Editing a minibinder against an Acidobacteriota SRPBCC protein

The target is an SRPBCC domain-containing protein from Acidobacteriota, possibly one domain of a longer chain. Its site spans a helix and neighbouring strands and loops, mixing nonpolar side chains with mostly acidic ones. The binder is a helical protein of 72 residues.

Target sequence: MDESRHLGAAERDLLITRAFLAPRERVLAAWLDPAQLAQWWGPKDCHAAIQEFEPEAGGPWRFVLHGPDGAGRPGECRFVEMDVPERIVFDHLSHPPFRATVELETADGDTRLSLRLRFPDAAAREAARSLQADHEQAFDRLAALLAEG

Starting binder: SRLAELARSIARLLPQAEARIEAEAGTASRKRMRDLDELEFILGYLAGRPGRTKDPDKMRAKIDEVEAKLNQ

The two are predicted to dock like this:
Amino acid sequence: MDESRHLGAAERDLLITRAFLAPRERVLAAWLDPAQLAQWWGPKDCHAAIQEFEPEAGGPWRFVLHGPDGAGRPGECRFVEMDVPERIVFDHLSHPPFRATVELETADGDTRLSLRLRFPDAAAREAARSLQADHEQAFDRLAALLAEG
Amino acid sequence: SRLAELARSIARLLPQAEARIEAEAGTASRKRMRDLDELEFILGYLAGRPGRTKDPDKMRAKIDEVEAKLNQ
């Protein structure tokens, strides 16, 4: 057995952590309500159109990201695990493929969120490094959305 | 059926959570009120899903946990 196949998960992972000044159920509503999700999902200067969204294990999640030039890029995901309010797991099925784990912890009435993106191998993770900045930008918009409400 | 029993449990507990929030408003701590709001949120999420769950044992366990916390 090639020892490299058993290297630790950190080499396959991008980890994003954020604190949000909102109760955990408000943060979850922004993930689980497609009207709210459409307001923050995607990189800066993109807007999301949510097409199918059934947030339970096995349920579809499909969207299109429209960039500044108007070109649409489809995204296809599938929910794997829903353990509300602590944990959401979904697969990103379109390119690049990865499994995302969202974990939420209450901290003094606010929320600490971690997002782990797990790729098939270290090379795939390295090729997708820009996704960390993309998700950090989305979380900036989520923070703004939560501040408005 | 088992799925029907899950649905009936959720339908019974949702109004109880709403009533508890109303009854404790103005007297419970901020933490308690946040906890009650979260329990109501969980029940609302579950209410749409009993016929779709792939793990009814897990859903039953979550419902029982919510009920226990409402009765604290």
């Amino acid at each position: 057995m090639d020892e490299s196949r058993h290297l630790g998960a950190a080499e396959r992972d991008l980890l994003i952590t954020r604190a949000f000044l909102a109760p955990r159920e408000r943060v979850l509503a922004a993930w689980l309500d497609p009207a709210q999700l459409a307001q923050w999902w995607g990189p800066k200067d993109c807007h999301a159109a949510i097409q199918e969204f059934e947030p339970e294990a096995g349920g579809p999640w499909r969207f299109v990201l429209h960039g500044p030039d108007g070109a649409g890029r489809p995204g296809e995901c599938r929910f794997v695990e829903m353990d509300v309010p602590e944990r959401i797991v979904f697969d990103h099925l379109s390119h690049p493929p990865f499994r995302a784990t969202v974990e939420l912890e209450t901290a003094d009435g606010d929320t600490r969120l971690s997002l782990r993106l797990r790729f098939p191998d270290a090379a795939a993770r390295e090729a997708a490094r820009s996704l960390q900045a993309d998700h950090e930008q989305a979380f900036d918009r989520l923070a703004a959305l939560l501040a408005e409400g | 059926s088992r799925l029907a029993e899950l649905a009936r449990s959720i339908a019974r507990l949702l109004p109880q959570a709403e009533a508890r929030i109303e009854a404790e408003a103005g007297t419970a701590s901020r933490k308690r009120m946040r906890d009650l709001d979260e329990l109501e949120f969980i029940l609302g999420y579950l209410a749409g899903r009993p016929g779709r769950t792939k793990d009814p044992d897990k859903m039953r366990a979550k419902i029982d946990e919510v009920e226990a916390k409402l009765n604290q």

All structures and outcomes here are computed predictions, and none has been measured. Every edit is to the binder and is compared with the best design so far, initially the starting one.

1. The first mutant combines Y45W and K58R. Tyr45, in helix 2, lies against target Met82 and Val84 and hydrogen-bonds to the backbone of Pro55, while Lys58, in helix 3, forms a salt bridge with target Glu81. The pair is predicted to be strongly deleterious and is dropped. No reliable binding pose emerges. Tryptophan is bulkier and lacks the hydroxyl, but either edit could be responsible.

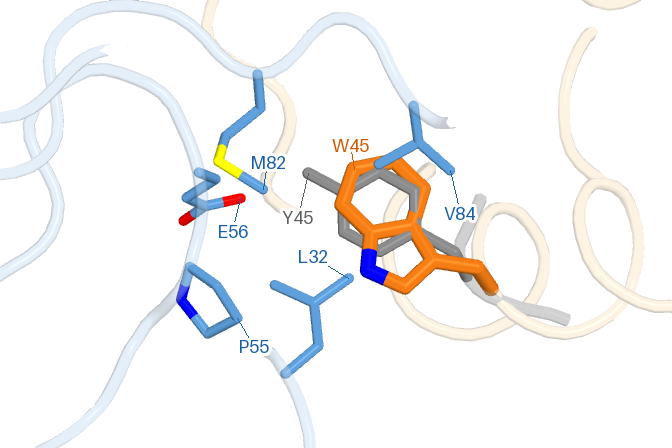
Y45W near target Pro55, Met82 and Val84, with the old side chain gray, the new one orange and target residues blue. These views use one predicted model apiece and draw its polar contacts as dashes; the discussion ignores those that don't recur across predictions.

2. R34N changes a helix 2 arginine resting on target Gly109. K62R changes a helix 3 lysine that pairs with target Asp83 and Glu86 and hydrogen-bonds to the Val84 backbone. The predicted effect is neutral, and neither edit is kept. Asn34 touches target Pro23 instead, and Arg62 preserves the lysine's interactions, suggesting that either positive side chain suits this acidic spot.

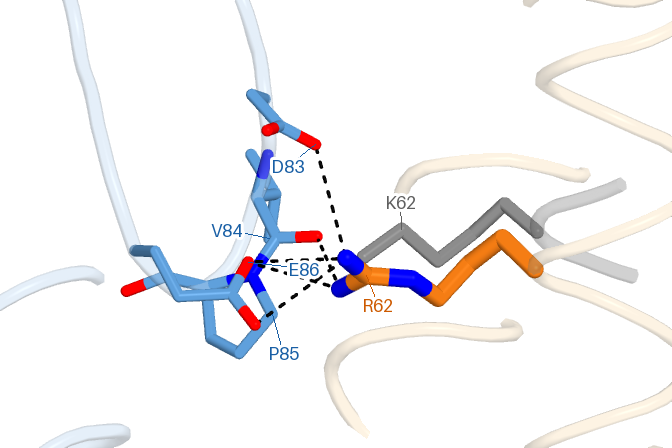
K62R beside target Asp83, Val84 and Glu86.

3. R34Y replaces the same arginine, while F41L alters a helix 2 phenylalanine nestled among target Glu25, Leu28, Ala29, Leu32 and Val84. This mutant is expected to reduce affinity sharply and is discarded. Its placement on the target is uncertain. Leucine may be too small to cover the largely nonpolar patch, though this pair alone cannot assign blame.

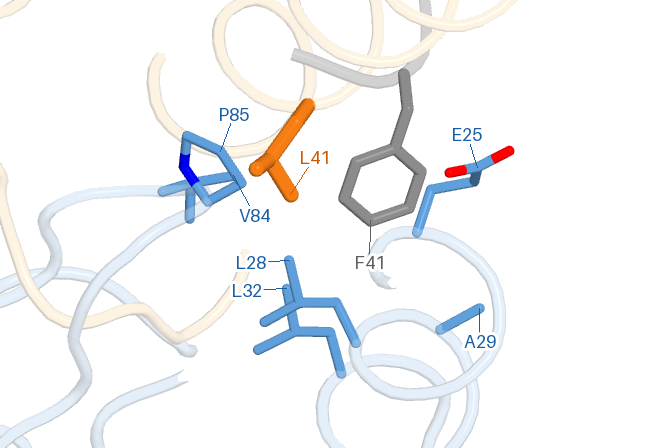
F41L, laid onto the earlier design's pose, among target Glu25, Leu28, Ala29, Leu32 and Val84.

4. F41L now comes with D37E, which lengthens a helix 2 aspartate lying near the like-charged target Glu25. The combination is predicted to be deleterious and is set aside. Again the pose is unreliable. Glutamate retains the negative charge, and the recurrence of F41L casts suspicion on losing the ring.

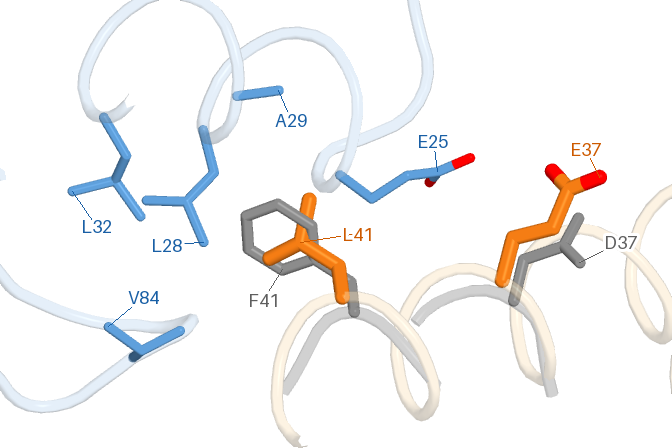
F41L and D37E near target Glu25, Leu28, Leu32 and Val84.

5. L3K changes a helix 1 leucine with no lasting target contact, and R34Y again replaces the arginine on target Gly109. Predicted affinity is essentially unchanged, so the starting design stays. Lys3 makes no stable contact, while Tyr34 rests on both Pro23 and Gly109. Its tolerance here points to F41L as the likelier problem in mutant 3.

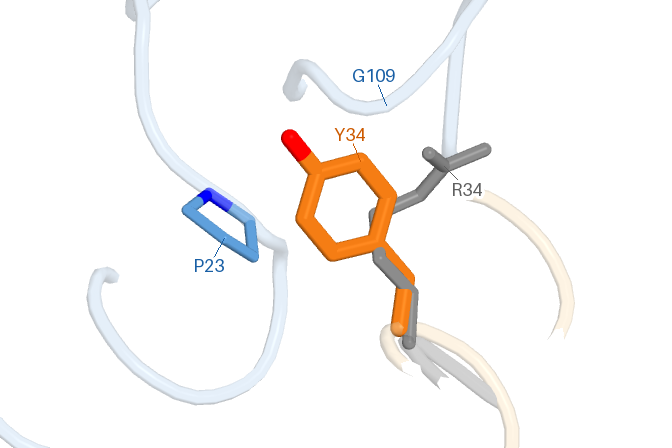
R34Y beside target Pro23 and Gly109.

6. D37L removes the charge near target Glu25, and F41V shrinks the ring that contacts target Leu28, Ala29 and Leu32. Together they are expected to reduce affinity greatly, and both are dropped. The model finds no dependable pose. Any relief of repulsion is plausibly outweighed by valine's short reach.

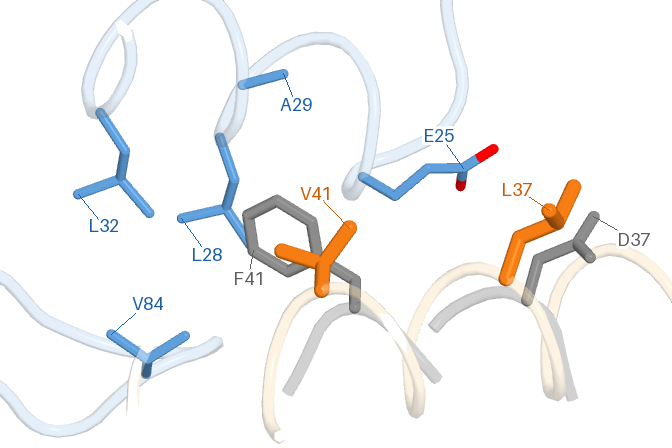
F41V and D37L near target Glu25, Leu28, Ala29 and Leu32.

7. R34Y and D37Y put tyrosines in place of the arginine on target Gly109 and the aspartate near target Glu25. The mutant is expected to enhance affinity and becomes the best design so far. Tyr34 again meets Pro23 and Gly109, while Tyr37 only grazes Glu25. Since R34Y appeared in a neutral pair, relief of repulsion at position 37 is a plausible explanation, although the tyrosines may act together.

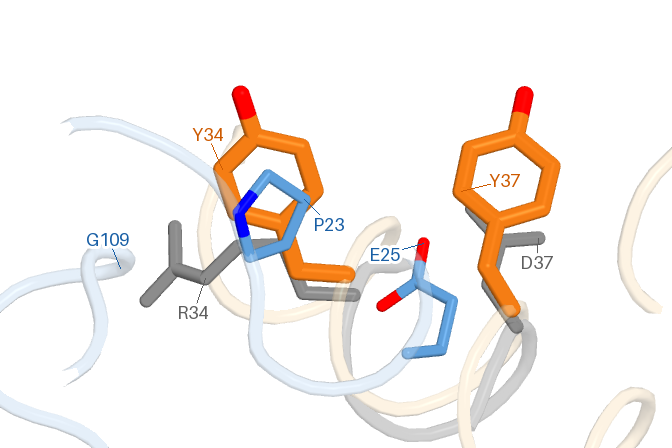
R34Y and D37Y with target Pro23, Glu25 and Gly109.

8. L3K returns at its noncontacting position, alongside I42V, which trims a helix 2 isoleucine lying on target Pro85. This pair is predicted to be beneficial, and both edits are carried forward. Val42 contacts target Val84 as well as Pro85, and binder Lys58 gains a hydrogen bond to the Met82 backbone. The smaller side chain may let the helix settle more snugly, though a contribution from Lys3 cannot be excluded.

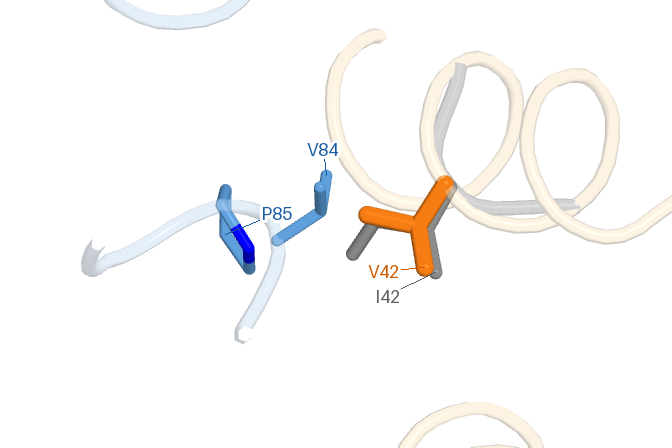
I42V against target Val84 and Pro85.

9. Q16E and E22A alter helix 1 residues that have no consistent contact with the target. The result is predicted to be neutral, and neither is retained. The new residues also stay clear of the interface. Binder Lys58 loses its bond to target Met82, which suggests that this bond is dispensable.

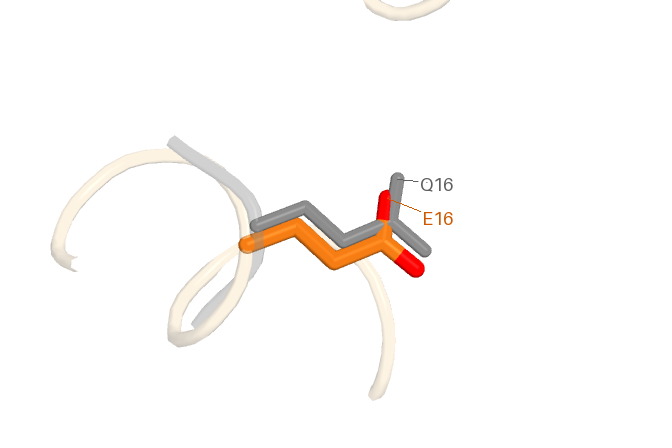
Q16E, with no target residue close enough to be drawn.

10. Y34Q removes the ring on target Pro23 and Gly109, and R52K replaces a loop arginine that forms salt bridges with target Glu54 and Glu56. The edits are expected to reduce affinity and are not kept. Gln34 touches only Gly109, Lys52 merely brushes Glu56, and the Lys58 backbone bond disappears. Lysine may bridge these acids less well than arginine's broad charged tip, but the lost ring could matter too.

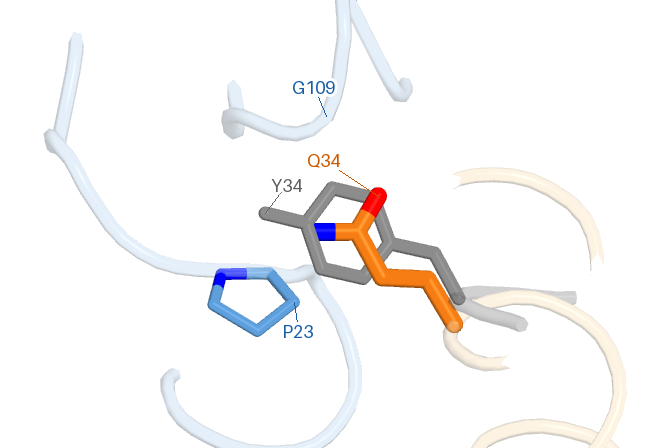
Y34Q near target Pro23 and Gly109.

11. F41Y adds a hydroxyl to the ring on the target's nonpolar patch. Y45A removes the tyrosine that here contacts target Leu32, Met82 and Val84 and bonds to the Pro55 backbone. The prediction is strongly deleterious, and the mutant is dropped. No trustworthy pose results. Burying a polar group and stripping away a neighbouring ring could each disrupt the interface.

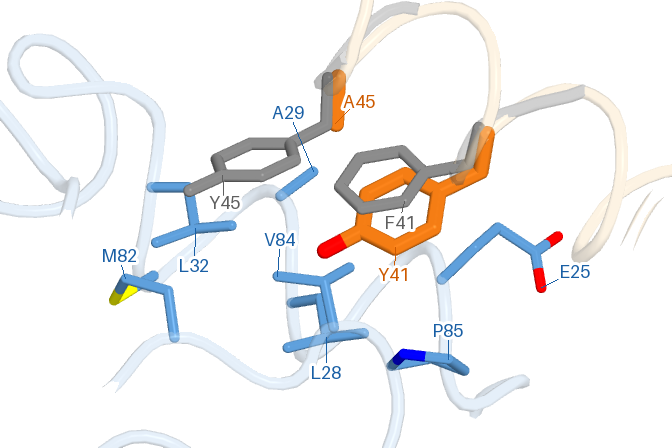
F41Y and Y45A, laid onto the earlier design's pose, near target Leu28, Leu32, Met82 and Val84.

12. F41M swaps that same phenylalanine for a flexible chain, and R49K changes a helix 2 arginine paired with target Glu56. This mutant is predicted to be deleterious and is passed over. Met41 reaches Glu25 and Leu28 but misses Ala29, Leu32 and Val84, while Lys49 switches to Glu54. Binder Tyr34 and Tyr45 also lose touch with Gly109 and Leu32, respectively. Thinner nonpolar coverage is a likely cause, though R49K may contribute.

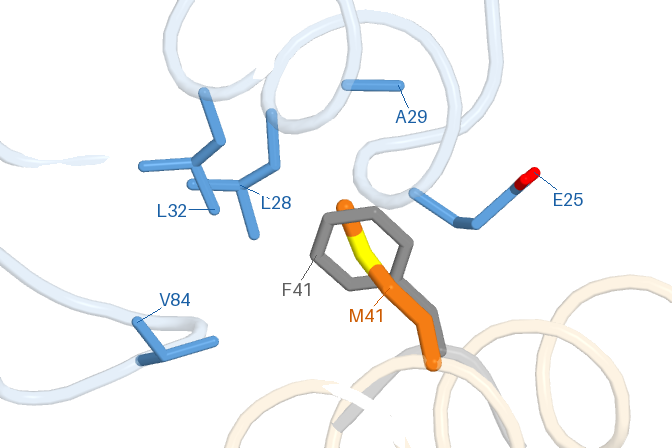
F41M with target Glu25, Leu28, Ala29, Leu32 and Val84.

13. E40R reverses a charge in helix 2, and P50A replaces a proline in the following loop; neither original residue steadily touches the target. The pair is expected to enhance affinity and joins the best design so far. The new residues make no lasting contact either, but binder Arg49 now lies against target Pro55 and Glu56, and binder Glu38 rests on Glu25 with their charges no longer close. A more positive binder or an altered loop might help, though direct contacts do not explain the gain.

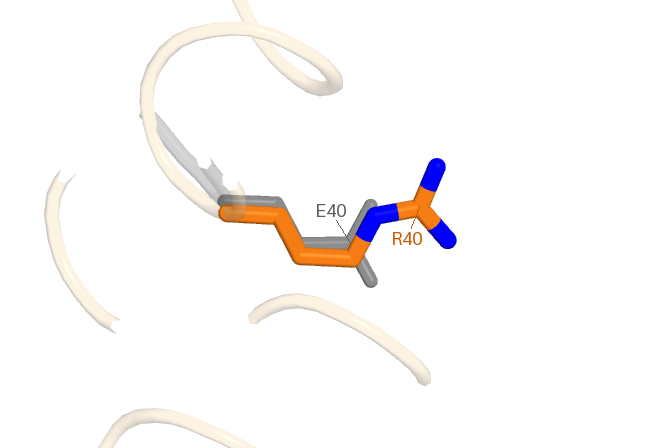
E40R, with no target residue near enough to be shown.

14. E38R reverses a helix 2 glutamate that pairs with target Arg24 and touches Glu25 and Pro85, while F41M again replaces the ring on the nonpolar patch. A large reduction in affinity is expected, and both edits are discarded. The pose is unreliable. Placing arginine opposite Arg24 would turn attraction into repulsion, possibly compounding the loss of the ring.

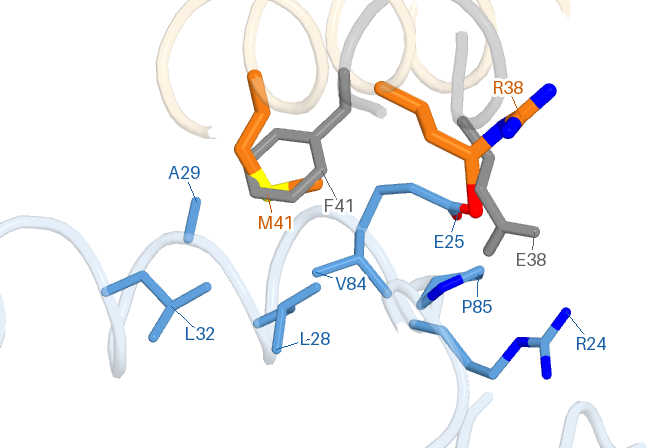
F41M and E38R near target Arg24, Glu25, Leu28, Leu32 and Pro85.

15. Y37D restores aspartate where tyrosine now rests on target Glu25. Y45F deletes the hydroxyl from the tyrosine that bonds to the target's Pro55 backbone. The mutant is predicted to be strongly deleterious and is not adopted. Phe45 contacts Leu32, Met82 and Val84 but cannot make that bond, and although binder Arg49 now bonds to Pro55, it loses its packing on Glu56. Binder Asp37 and Glu38 both bring negative charge close to Glu25, so repulsion probably adds to the cost.

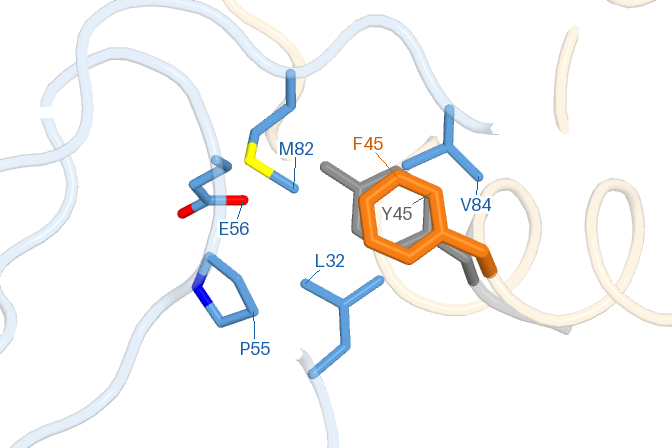
Y45F among target Leu32, Pro55, Met82 and Val84.

16. Y45F removes the same hydroxyl, this time with Y37L replacing the ring on target Glu25. This combination is expected to reduce affinity and is left behind. Leu37 scarcely reaches Glu25, and Phe45 and Arg49 contact Leu32 and Pro55 as in mutant 15. The milder loss favors leucine over aspartate at position 37, probably because it is uncharged. The remaining deficit could come from either edit.

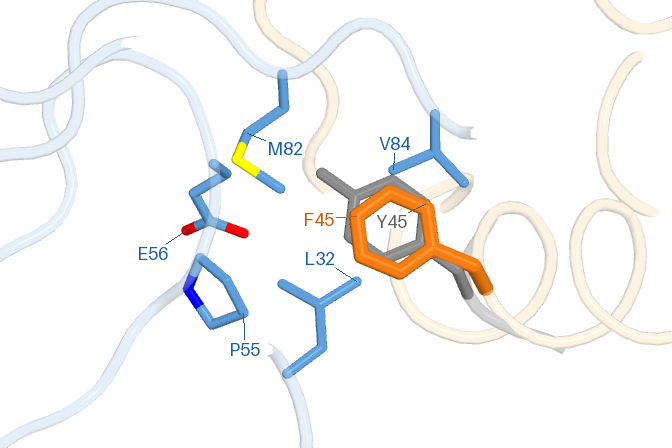
Y45F beside target Leu32, Pro55, Met82 and Val84.

The best design overall is mutant 13, which carries L3K, R34Y, D37Y, E40R, I42V and P50A. It has a confidently modelled interface and is expected to enhance affinity greatly over the start.

Final binder: SRKAELARSIARLLPQAEARIEAEAGTASRKRMYDLYELRFVLGYLAGRAGRTKDPDKMRAKIDEVEAKLNQ

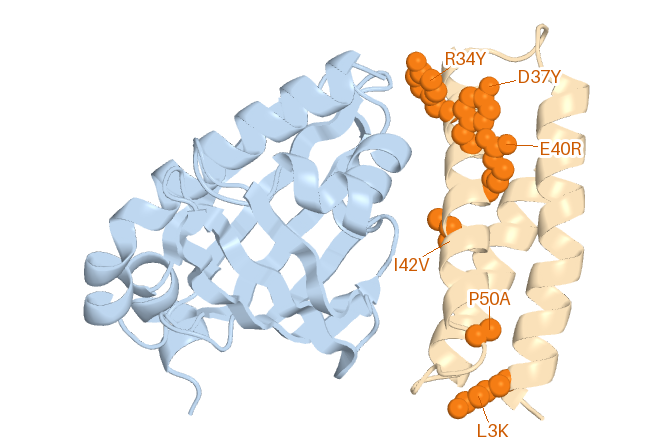
The final complex, with the target pale blue, the binder pale orange and side chains that differ from the start as orange spheres.

The predictions favor an interface built around aromatic residues in binder helix 2. Phe41 covers target Leu28, Ala29, Leu32 and Val84, while Tyr45 lies on Met82 and Val84 and bonds to the Pro55 backbone. Every mutant altering either fares worse, although each carries another edit too. Beside them, the preferred design has a compact Val42 on target Val84 and Pro85, Tyr37 against Glu25, and Tyr34 at a more tolerant position by Pro23.

Around this core, the predictions favor matched charges: binder Glu38 opposite target Arg24, arginines at 49 and 52 near Glu56, and lysine or arginine at 62 facing Asp83 and Glu86. They argue against negative charge at binder position 37, positive charge at 38, smaller or more polar side chains at 41, and giving up the tyrosine at 45.